# An antibody Fv against an Enterococcus DUF5405 protein

The starting design was an antibody Fv modelled against a DUF5405 domain-containing protein from Enterococcus, lying mainly along one target helix and the acidic tail after it. All structures were computed, and every statement about binding came from a prediction, with nothing measured.

Target sequence: MLNMRVLDYQITSDENSVSVNKARISEKNGKEVFSLVGHYPTLEMALRGVQKHYTLGEGTEIQTISDYRKALEKVHEAFQIELEEAE

Starting design: VH: QVQLQQSGPELVRPGVSVKISCKGSGHTSFLQFMHWVRQSHVKSLEWIGVIILNNGVANYNQRFKGKATMTVDKSSSTAYLELARLTSEDSAIYYCSRDDDDGLGGMAYWGQGTTLTVSS VL: DIMLTQSPLSLPVSLGDQASISCRSSQGLLQYNGNIYLEWYLQKPGQSPKLLIYKVSNRASGVPDRFSGSGSGTDFILKISRVEAEDLGVYYCFQRHGNSRTFGGGTKLEIK

A model of the two together, with the target as the first chain:
Amino acid sequence: MLNMRVLDYQITSDENSVSVNKARISEKNGKEVFSLVGHYPTLEMALRGVQKHYTLGEGTEIQTISDYRKALEKVHEAFQIELEEAE
Amino acid sequence: QVQLQQSGPELVRPGVSVKISCKGSGHTSFLQFMHWVRQSHVKSLEWIGVIILNNGVANYNQRFKGKATMTVDKSSSTAYLELARLTSEDSAIYYCSRDDDDGLGGMAYWGQGTTLTVSS
Amino acid sequence: DIMLTQSPLSLPVSLGDQASISCRSSQGLLQYNGNIYLEWYLQKPGQSPKLLIYKVSNRASGVPDRFSGSGSGTDFILKISRVEAEDLGVYYCFQRHGNSRTFGGGTKLEIK
């Protein structure tokens, strides 16, 4: 059963699917809350879902295909850094 | 414009630790990467590692694992490099540098450098 | 780690000459995404390194067009079409490939 963090995302699994939730801290009570990003058949597809959600998320302004590729490039670098730390 | 201001020079004895700061690592609305690089007379430029300013996760050059620790304090927009168990071989100029904001376009922003002298 | 070997170690020139600096990697640098992350930096005495070229051939902001980068596979070249006094200093190549990040040993561009 998967239970891991990548950036601000929680990746979990059950017998049916791999689920991705984005964590944030609630202003009301200071506790961690989650927003569903999606359900995926495999971990690989879940990680692509994280990449997409983060690339198109808050703090990015995507107006061209070039903007998207540049943002994706940074997300790929962050994943690589995260993978090295986990090892 | 992005500016990186490093802490002043350090003169220390062998065996101690030192912590170098780099202020200006602040705007984190999207992924930003801070590098640490050292320059010695003997080995020229060496890449120490990279830290994600957004969450403090770091990746180190294998040669500096156990020697270097990178951290970030988002509230003060300051990145830190701590060097442990110093020897004369650690005497160098230490730079912080940040990638361009627009993709992985190279280390476009550099601090002024912090000179570390380790002498007995 | 991926080794970068620069040549020559020192390159004496006259002002106005064309200069070429070589950087050779111990393995190919092509990433899965089709990019090659090979960069060039200039360091003048007493200064921090300054980015000149990224991704083999792209000039950084404010870098004059007399600087050009090229190369593929393991062989990369920085050319300066007409050397000016402000171009003197030590040139470094830098690569990013997988988890490897390394600098070349440097090439000093100096007056004959």

Binder residues carry H: for the heavy chain or L: for the light chain, and target residues have no prefix. Numbering runs sequentially along each chain, without an antibody scheme.

In CDR-H1, H:Phe30 and H:Leu31 rested against Tyr54 and Lys74, while H:Phe33 covered the helix from Lys74 to Ile81. CDR-H2 surrounded Ile81 and Glu82, and CDR-H3 met Lys70, Glu73, Lys74 and Glu77. The light chain supplied polar partners for Glu73, Glu77 and Glu84.

## The helix and its acidic tail

The first design put leucine in place of both H:Phe33 and H:Asn55, and proline in place of L:Lys55. The binder ended up with far worse predicted binding and could not be placed reliably. The original residues had provided an aromatic cover for the helix, a hydrogen bond to Glu82 and a salt bridge to Glu73, respectively. Any of these losses could have mattered. The starting design remained the running best.

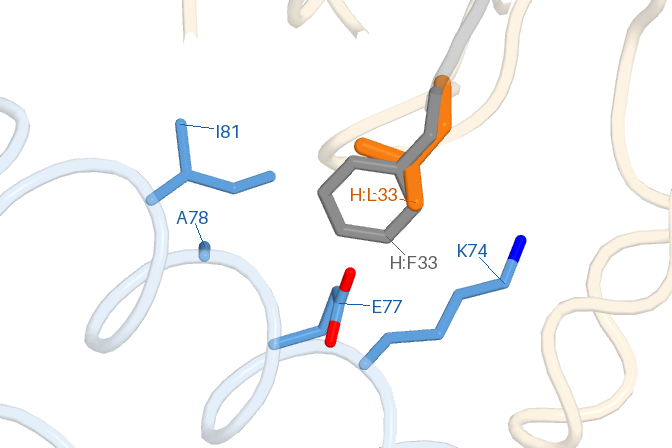
Leucine in place of H:Phe33, overlaid on the earlier pose near Lys74, Glu77, Ala78 and Ile81, with the old side chain gray, the new one orange and target residues blue. Here and below, any dashes link polar atoms that lie close in one sampled model; only those that persist from model to model count as bonds in the text.

A variant with valine in place of H:Leu104, alanine in place of L:Gln31 and arginine in place of L:Gly98 was built next. It was the stronger predicted binder and became the running best. H:Val104 still touched Glu73, though without leucine's backbone hydrogen bond or Glu77 contact. L:Arg98 brushed Gln80 and Glu84, and L:31 had no lasting contact in either form. Elsewhere, H:Asp99 gained a salt bridge to Lys74. Added positive charge may have suited the acidic tail, but no substitution was isolated.

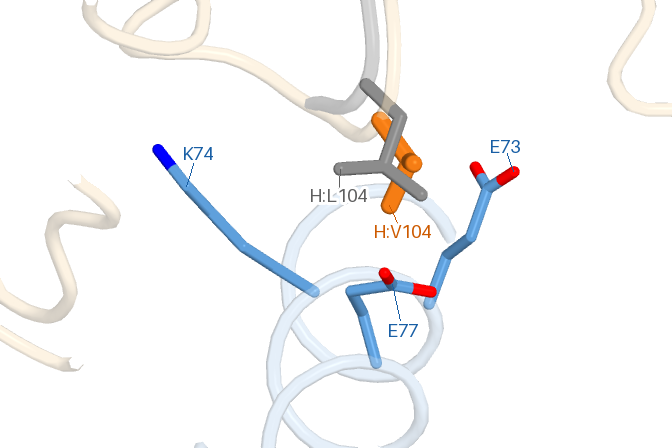
Valine in place of H:Leu104, beside Glu73, Lys74 and Glu77.

For predicted binding, alanine in place of L:Asn99 was beneficial, and it was carried forward. This CDR-L3 position stayed against Glu84 but gave up a backbone hydrogen bond, and the H:Asp99 salt bridge disappeared. In exchange, H:Trp47 reached Ala86, and H:Asn59 hydrogen-bonded to the backbone of Glu84 and Ala86. The smaller side chain probably let the tail settle against the heavy chain.

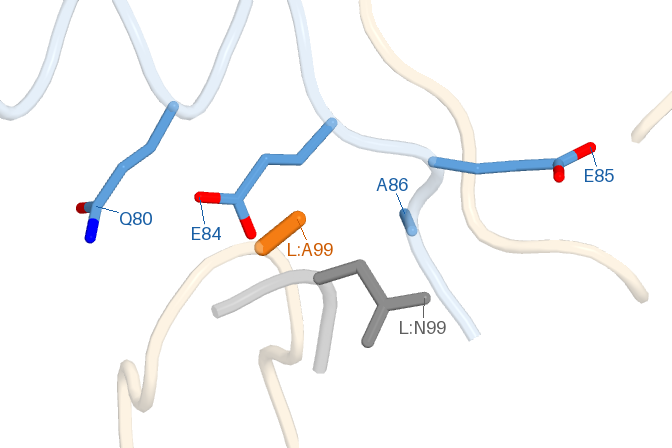
Alanine in place of L:Asn99, near Gln80, Glu84, Glu85 and Ala86.

## Around Glu73, Lys74 and His76

As for phenylalanine in place of L:Tyr32, the binder was predicted to bind about as well as before, and the substitution was not kept. Without its hydroxyl, this CDR-L1 ring no longer stayed against His76, while H:Ser29 gained a hydrogen bond to the backbone of Gly59. The His76 contact seemed to matter little.

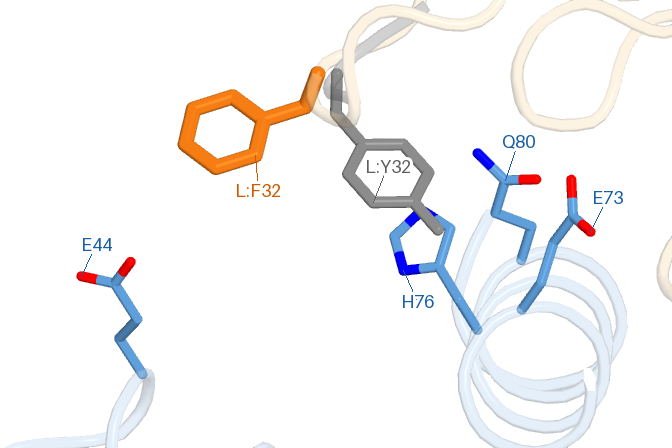
Phenylalanine in place of L:Tyr32, with Glu73, His76 and Gln80.

Another variant had phenylalanine in place of H:Asp100, methionine in place of H:Gly103 and histidine in place of L:Tyr37. It was predicted to be weaker than the running best. H:Phe100 kept the backbone hydrogen bond to Lys74, but H:Met103 lost glycine's and leaned on Lys70. L:His37 still hydrogen-bonded to Glu73, without tyrosine's packing. Contacts with Ala71, Ala78 and Ala86 also fell away, suggesting that a bulkier CDR-H3 or the smaller light-chain ring had disturbed the fit.

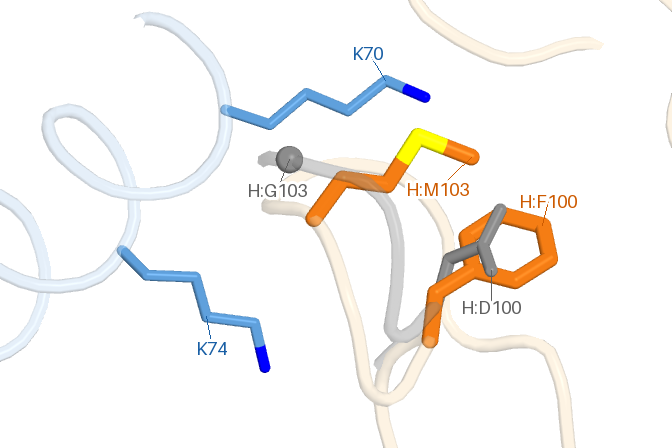
Methionine in place of H:Gly103 and phenylalanine in place of H:Asp100, near Lys70 and Lys74.

Glutamate in place of both H:Leu31 and H:Asp102 was very harmful to predicted binding, leaving no trustworthy pose. H:Asp102 had paired with Lys70, and glutamate preserved that charge. H:Leu31 had nestled among Tyr54, Lys74, Val75 and Ala78. Burying a carboxylate in that largely nonpolar patch was the likelier problem.

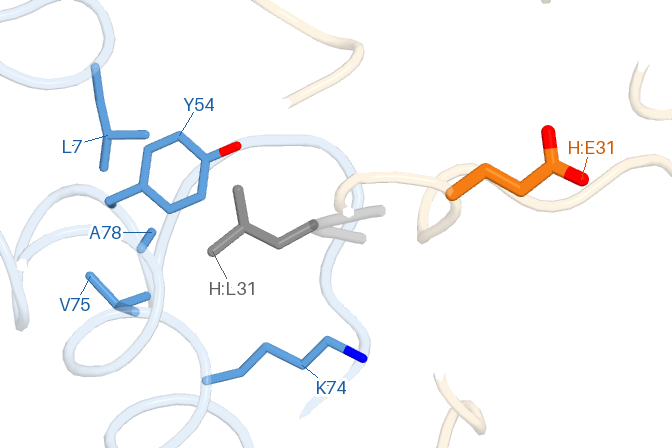
Glutamate in place of H:Leu31, overlaid on the earlier pose near Tyr54, Lys74, Val75 and Ala78.

## CDR-H2 beside Ile81 and Glu82

With valine in place of H:Ile52 and isoleucine in place of H:Met107, the binder ended up with better predicted binding, and this became the running best. H:Val52 held on to Ile81 and Glu82 but no longer reached Ala78. Neither residue at H:107, in CDR-H3, made lasting contact with the target. The contacts did not explain the gain, which may have come from loop shape.

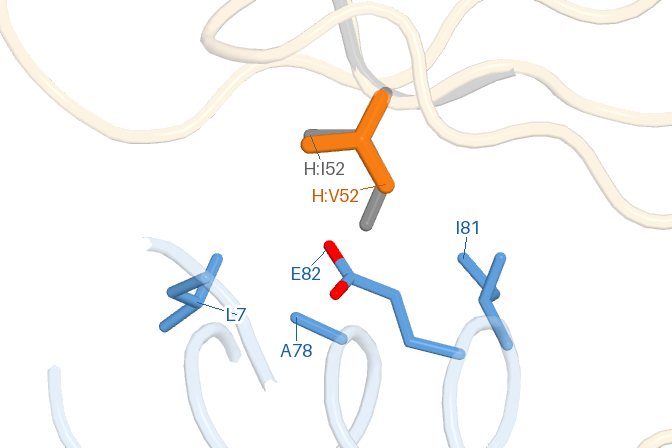
Valine in place of H:Ile52, beside Ala78, Ile81 and Glu82.

A variant with tyrosine in place of H:Val52 and lysine in place of H:Val104 followed. It was by far the weaker predicted binder, and its position was uncertain. In the running best, H:Val52 lay against Ile81 and Glu82, and H:Val104 against Glu73 and Glu77, with a backbone hydrogen bond to Glu73. Lysine's charge might seem a good match there, but either larger side chain may have lacked room.

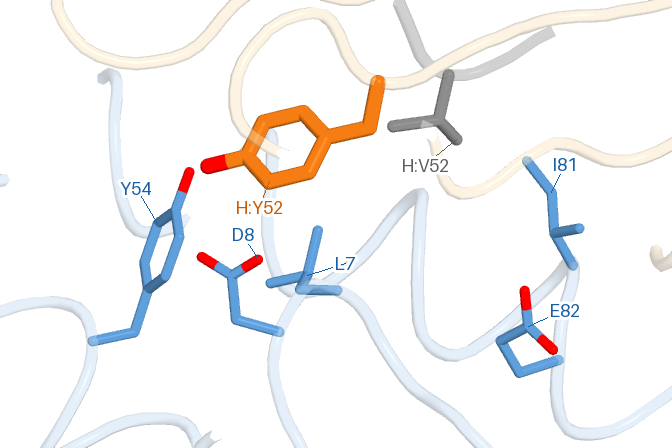
Tyrosine in place of H:Val52, with Leu7, Tyr54, Ile81 and Glu82.

For predicted binding, leucine in place of H:Asn55, this time alone, was very harmful. Leucine could not hydrogen-bond to Glu82 and touched Leu7 instead. H:Val52 also lost Glu82, and H:Asn59 lost its hold on Ile81. The amide apparently anchored CDR-H2, and its removal might have been enough to account for the first design's result.

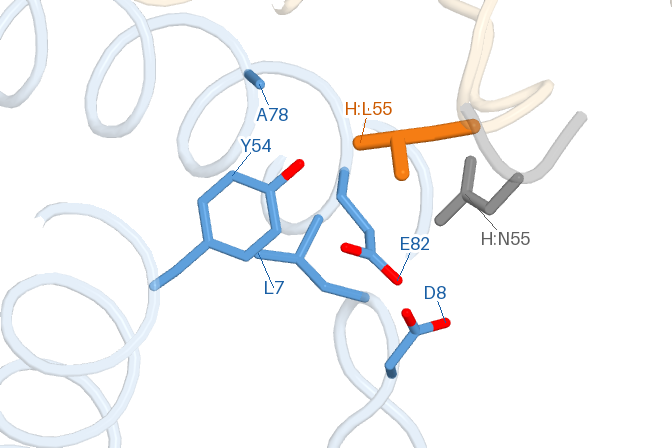
Leucine in place of H:Asn55, near Leu7, Ala78 and Glu82.

## The Lys70 and Tyr54 side

As for proline in place of H:Asp101, predicted binding ended up about the same, and the running best stood. Both residues only grazed Lys74. However, H:Asp102 lost its salt bridge to Lys70, and H:Gly103 its backbone hydrogen bond to Lys74. These CDR-H3 contacts therefore looked dispensable, unless a stiffer loop made up for them.

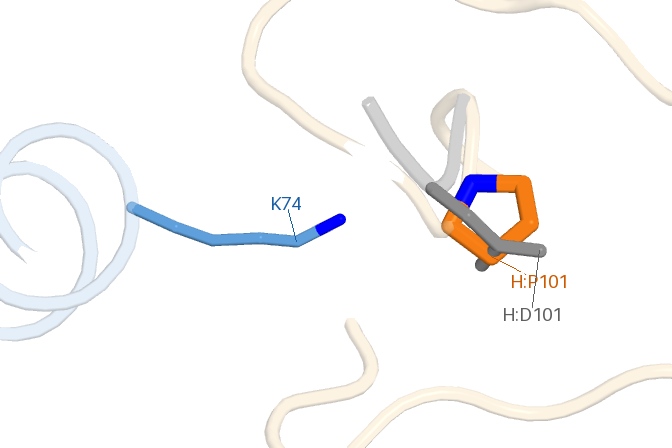
Proline in place of H:Asp101, beside Lys74.

A variant with phenylalanine in place of H:Leu31 and methionine in place of L:Arg98 was built from the running best. It was predicted to be much weaker, with no dependable placement. Leucine had fitted against Tyr54, Lys74 and Val75, where a rigid ring may have been too large. Methionine also removed a positive charge that had rested against Glu84, so the cause remained ambiguous.

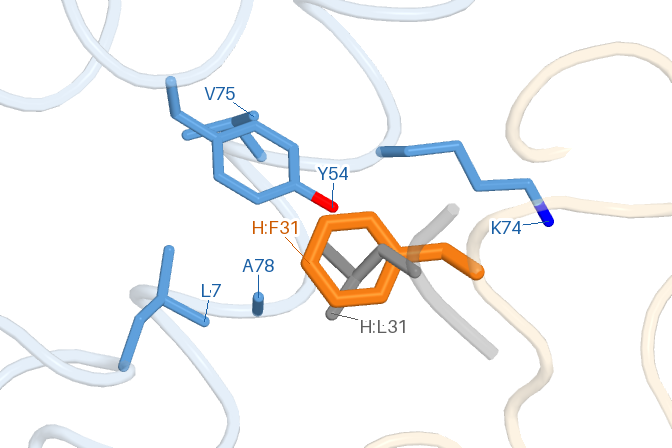
Phenylalanine in place of H:Leu31, with Tyr54, Lys74, Val75 and Ala78.

Alanine in place of H:Leu31, tyrosine in place of H:Phe33 and leucine in place of L:Asn35 were together very harmful to predicted binding. H:Ala31 lost leucine's contacts, and L:Leu35 could not hydrogen-bond to Glu73. H:Tyr33 gained a hydrogen bond to Glu82 but left Lys74 and Ala78. H:Phe30 came away from Tyr54, Thr60 and Ala71, while CDR-H2 bonded to Leu7 and Asp8. The binder appeared to have shifted, and its new hydrogen bonds did not compensate.

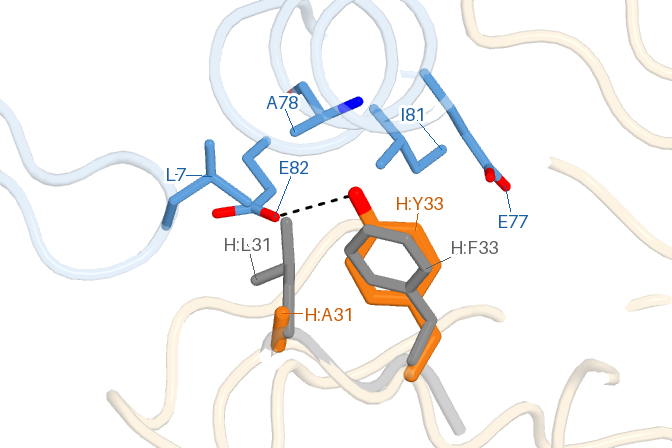
Tyrosine in place of H:Phe33 and alanine in place of H:Leu31, with the old binder overlaid on the new pose near Glu77, Ala78, Ile81 and Glu82.

With asparagine in place of H:Phe30 and glutamate in place of H:Asp102, the binder was expected to bind about as well as before, and neither was kept. H:Asn30 lost the ring's broad contact with Tyr54, Thr55, Thr60, Ala71, Lys74 and Val75. H:Glu102 retained the Lys70 salt bridge but approached the like-charged Asp67. The contacts did not explain why so much packing could go at no net cost. Tolerance of H:Glu102 here did point toward H:Glu31 as the trouble in the earlier glutamate pair.

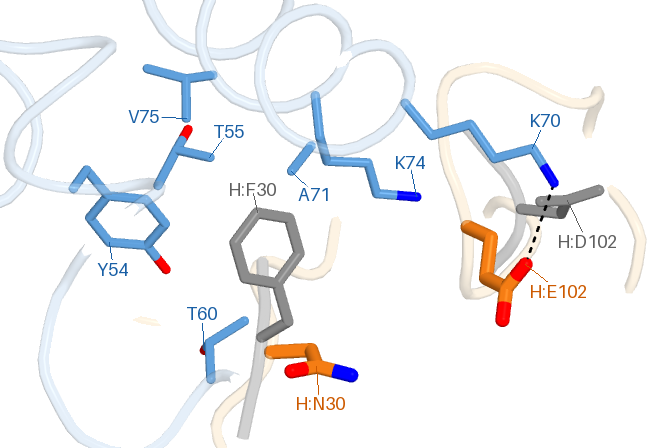
Asparagine in place of H:Phe30 and glutamate in place of H:Asp102, with Tyr54, Thr60, Lys70, Lys74 and Val75.

## Around Ile81 and Glu84

The next variant carried arginine in place of both H:Asn59 and H:Asp99. It was much the weaker predicted binder and had no reliable pose. H:Asn59 had lain against Ile81 and hydrogen-bonded to the backbone of Ile81 and Glu84. H:Asp99 had sat near the like-charged Glu77, so reversing its charge looked attractive. Any such benefit was presumably outweighed by arginine's bulk or the loss of the short amide.

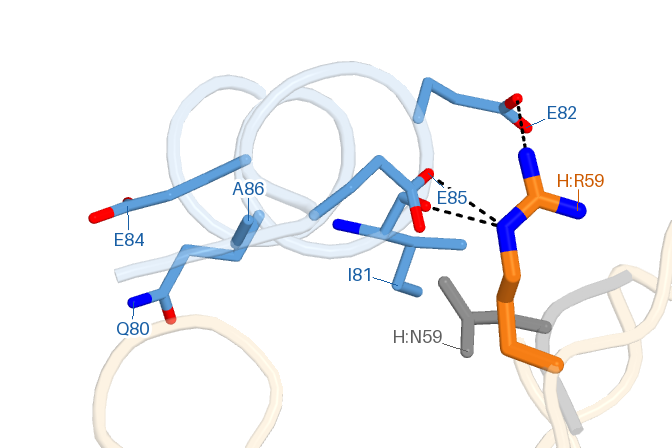
Arginine in place of H:Asn59, near Ile81, Glu82, Glu84 and Ala86.

For predicted binding, alanine in place of H:Val52 with tryptophan in place of L:Arg98 was very harmful, and the complex could not be modelled with confidence. Alanine may have left a gap beside Ile81 and Glu82. Tryptophan, like methionine earlier, removed the charge near Glu84. The two effects could not be separated.

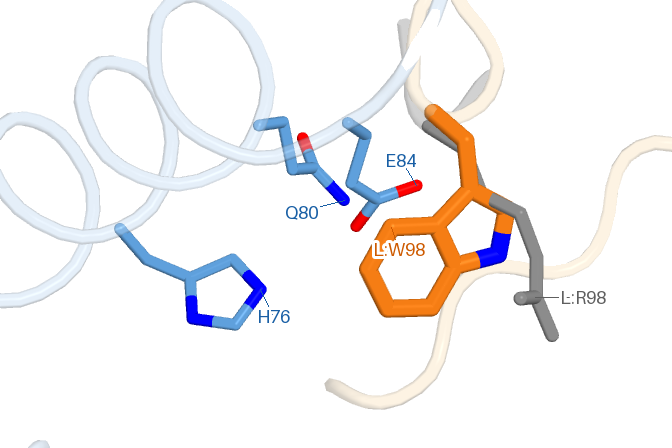
Tryptophan in place of L:Arg98, overlaid on the earlier pose near His76, Gln80 and Glu84.

As for arginine in place of H:Val50, the binder ended up with far worse predicted binding and no settled position. Valine, in CDR-H2, had rested against Ile81. Because this substitution came alone, it was good evidence that a long, charged side chain did not suit this nonpolar spot, despite the glutamates nearby.

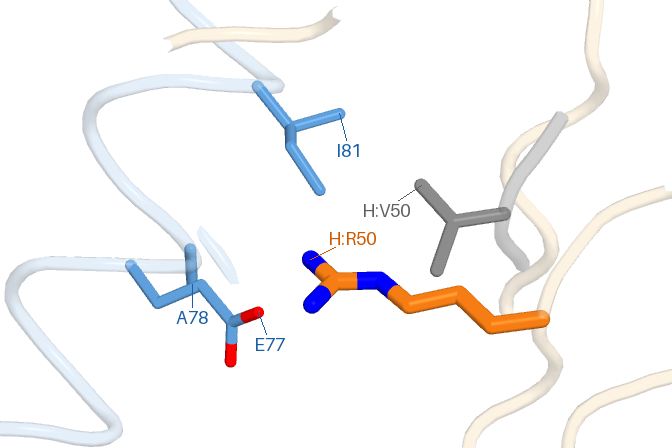
Arginine in place of H:Val50, with Glu77, Ala78 and Ile81.

Another variant combined serine in place of H:Val52, methionine in place of H:Asn59 and glycine in place of H:Asp100. It was predicted to be far weaker, and its placement was unreliable. Serine offered less nonpolar surface to Ile81, and methionine could not reproduce asparagine's hydrogen bonds to the target backbone. Glycine could in principle keep the backbone bond to Lys74, but may have loosened CDR-H3.

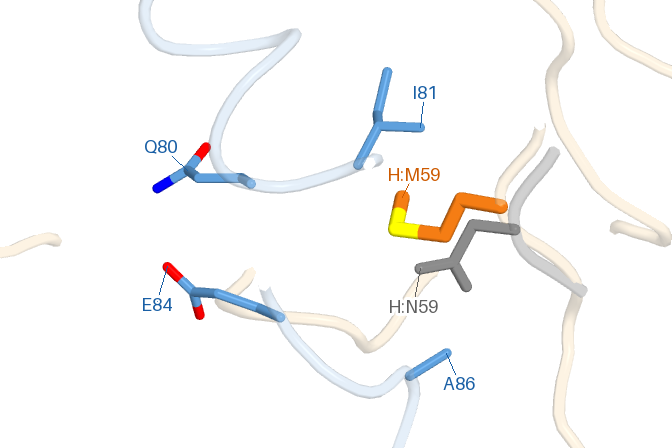
Methionine in place of H:Asn59, overlaid on the earlier pose near Gln80, Ile81, Glu84 and Ala86.

## CDR-L1 at Glu73 and His76

Serine in place of H:Asn54, aspartate in place of L:Tyr32 and glycine in place of L:Asn35 were together very harmful to predicted binding. H:Ser54 lost a faint contact with Tyr54, L:Asp32 only skimmed His76, and L:Gly35 lost the hydrogen bond to Glu73. New contacts elsewhere with Leu7, His76 and Glu87 did not compensate. Since the His76 contact had earlier seemed expendable, the missing Glu73 bond or the added negative charge was the likelier cause.

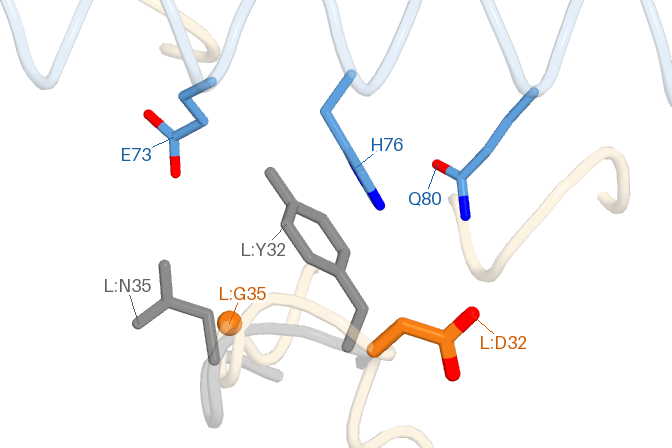
Aspartate in place of L:Tyr32 and glycine in place of L:Asn35, with Glu73, His76 and Gln80.

## The interface as a whole

The best design overall carried H:Val52, H:Val104, H:Ile107, L:Ala31, L:Arg98 and L:Ala99. It was predicted to bind far better than the start, with moderate confidence in the modelled interface.

Final design: VH: QVQLQQSGPELVRPGVSVKISCKGSGHTSFLQFMHWVRQSHVKSLEWIGVIVLNNGVANYNQRFKGKATMTVDKSSSTAYLELARLTSEDSAIYYCSRDDDDGVGGIAYWGQGTTLTVSS VL: DIMLTQSPLSLPVSLGDQASISCRSSQGLLAYNGNIYLEWYLQKPGQSPKLLIYKVSNRASGVPDRFSGSGSGTDFILKISRVEAEDLGVYYCFQRHRASRTFGGGTKLEIK

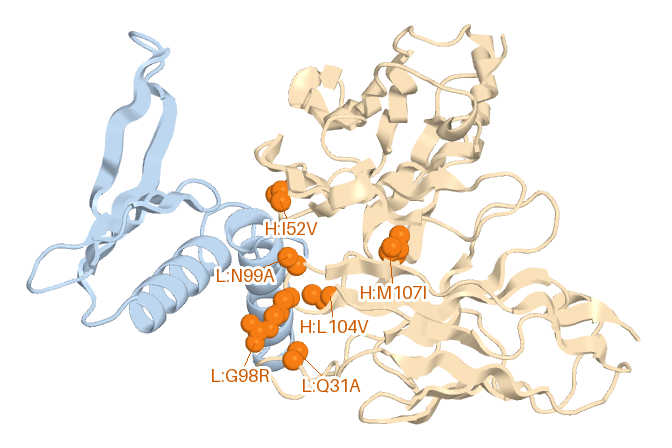
The whole final complex, with the target pale blue, the binder pale orange and side chains that differ from the start as orange spheres.

The predictions favored closely fitted nonpolar side chains along the helix: leucine at H:31 against Tyr54 and Val75, phenylalanine at H:33, valine at H:50 and H:52 around Ile81, and valine at H:104. They also favored short amides at H:55 for Glu82 and H:59 for the target backbone, with a small residue at L:99 beside the tail. The preferred light chain met Glu73 with L:Asn35, L:Tyr37 and L:Lys55, Glu77 with L:Arg96 and L:Arg101, and Glu84 with L:Arg98.

Single substitutions gave the firmest evidence, at H:50, H:55 and L:99, while the other preferences rested on combined changes or modelled contacts. H:Phe30, H:Asp101 and the hydroxyl of L:Tyr32 appeared more negotiable. The predictions argued against putting charge or bulk into the nonpolar patches, shrinking the side chains that filled them, and removing the hydrogen-bond partners of Glu73 and Glu82.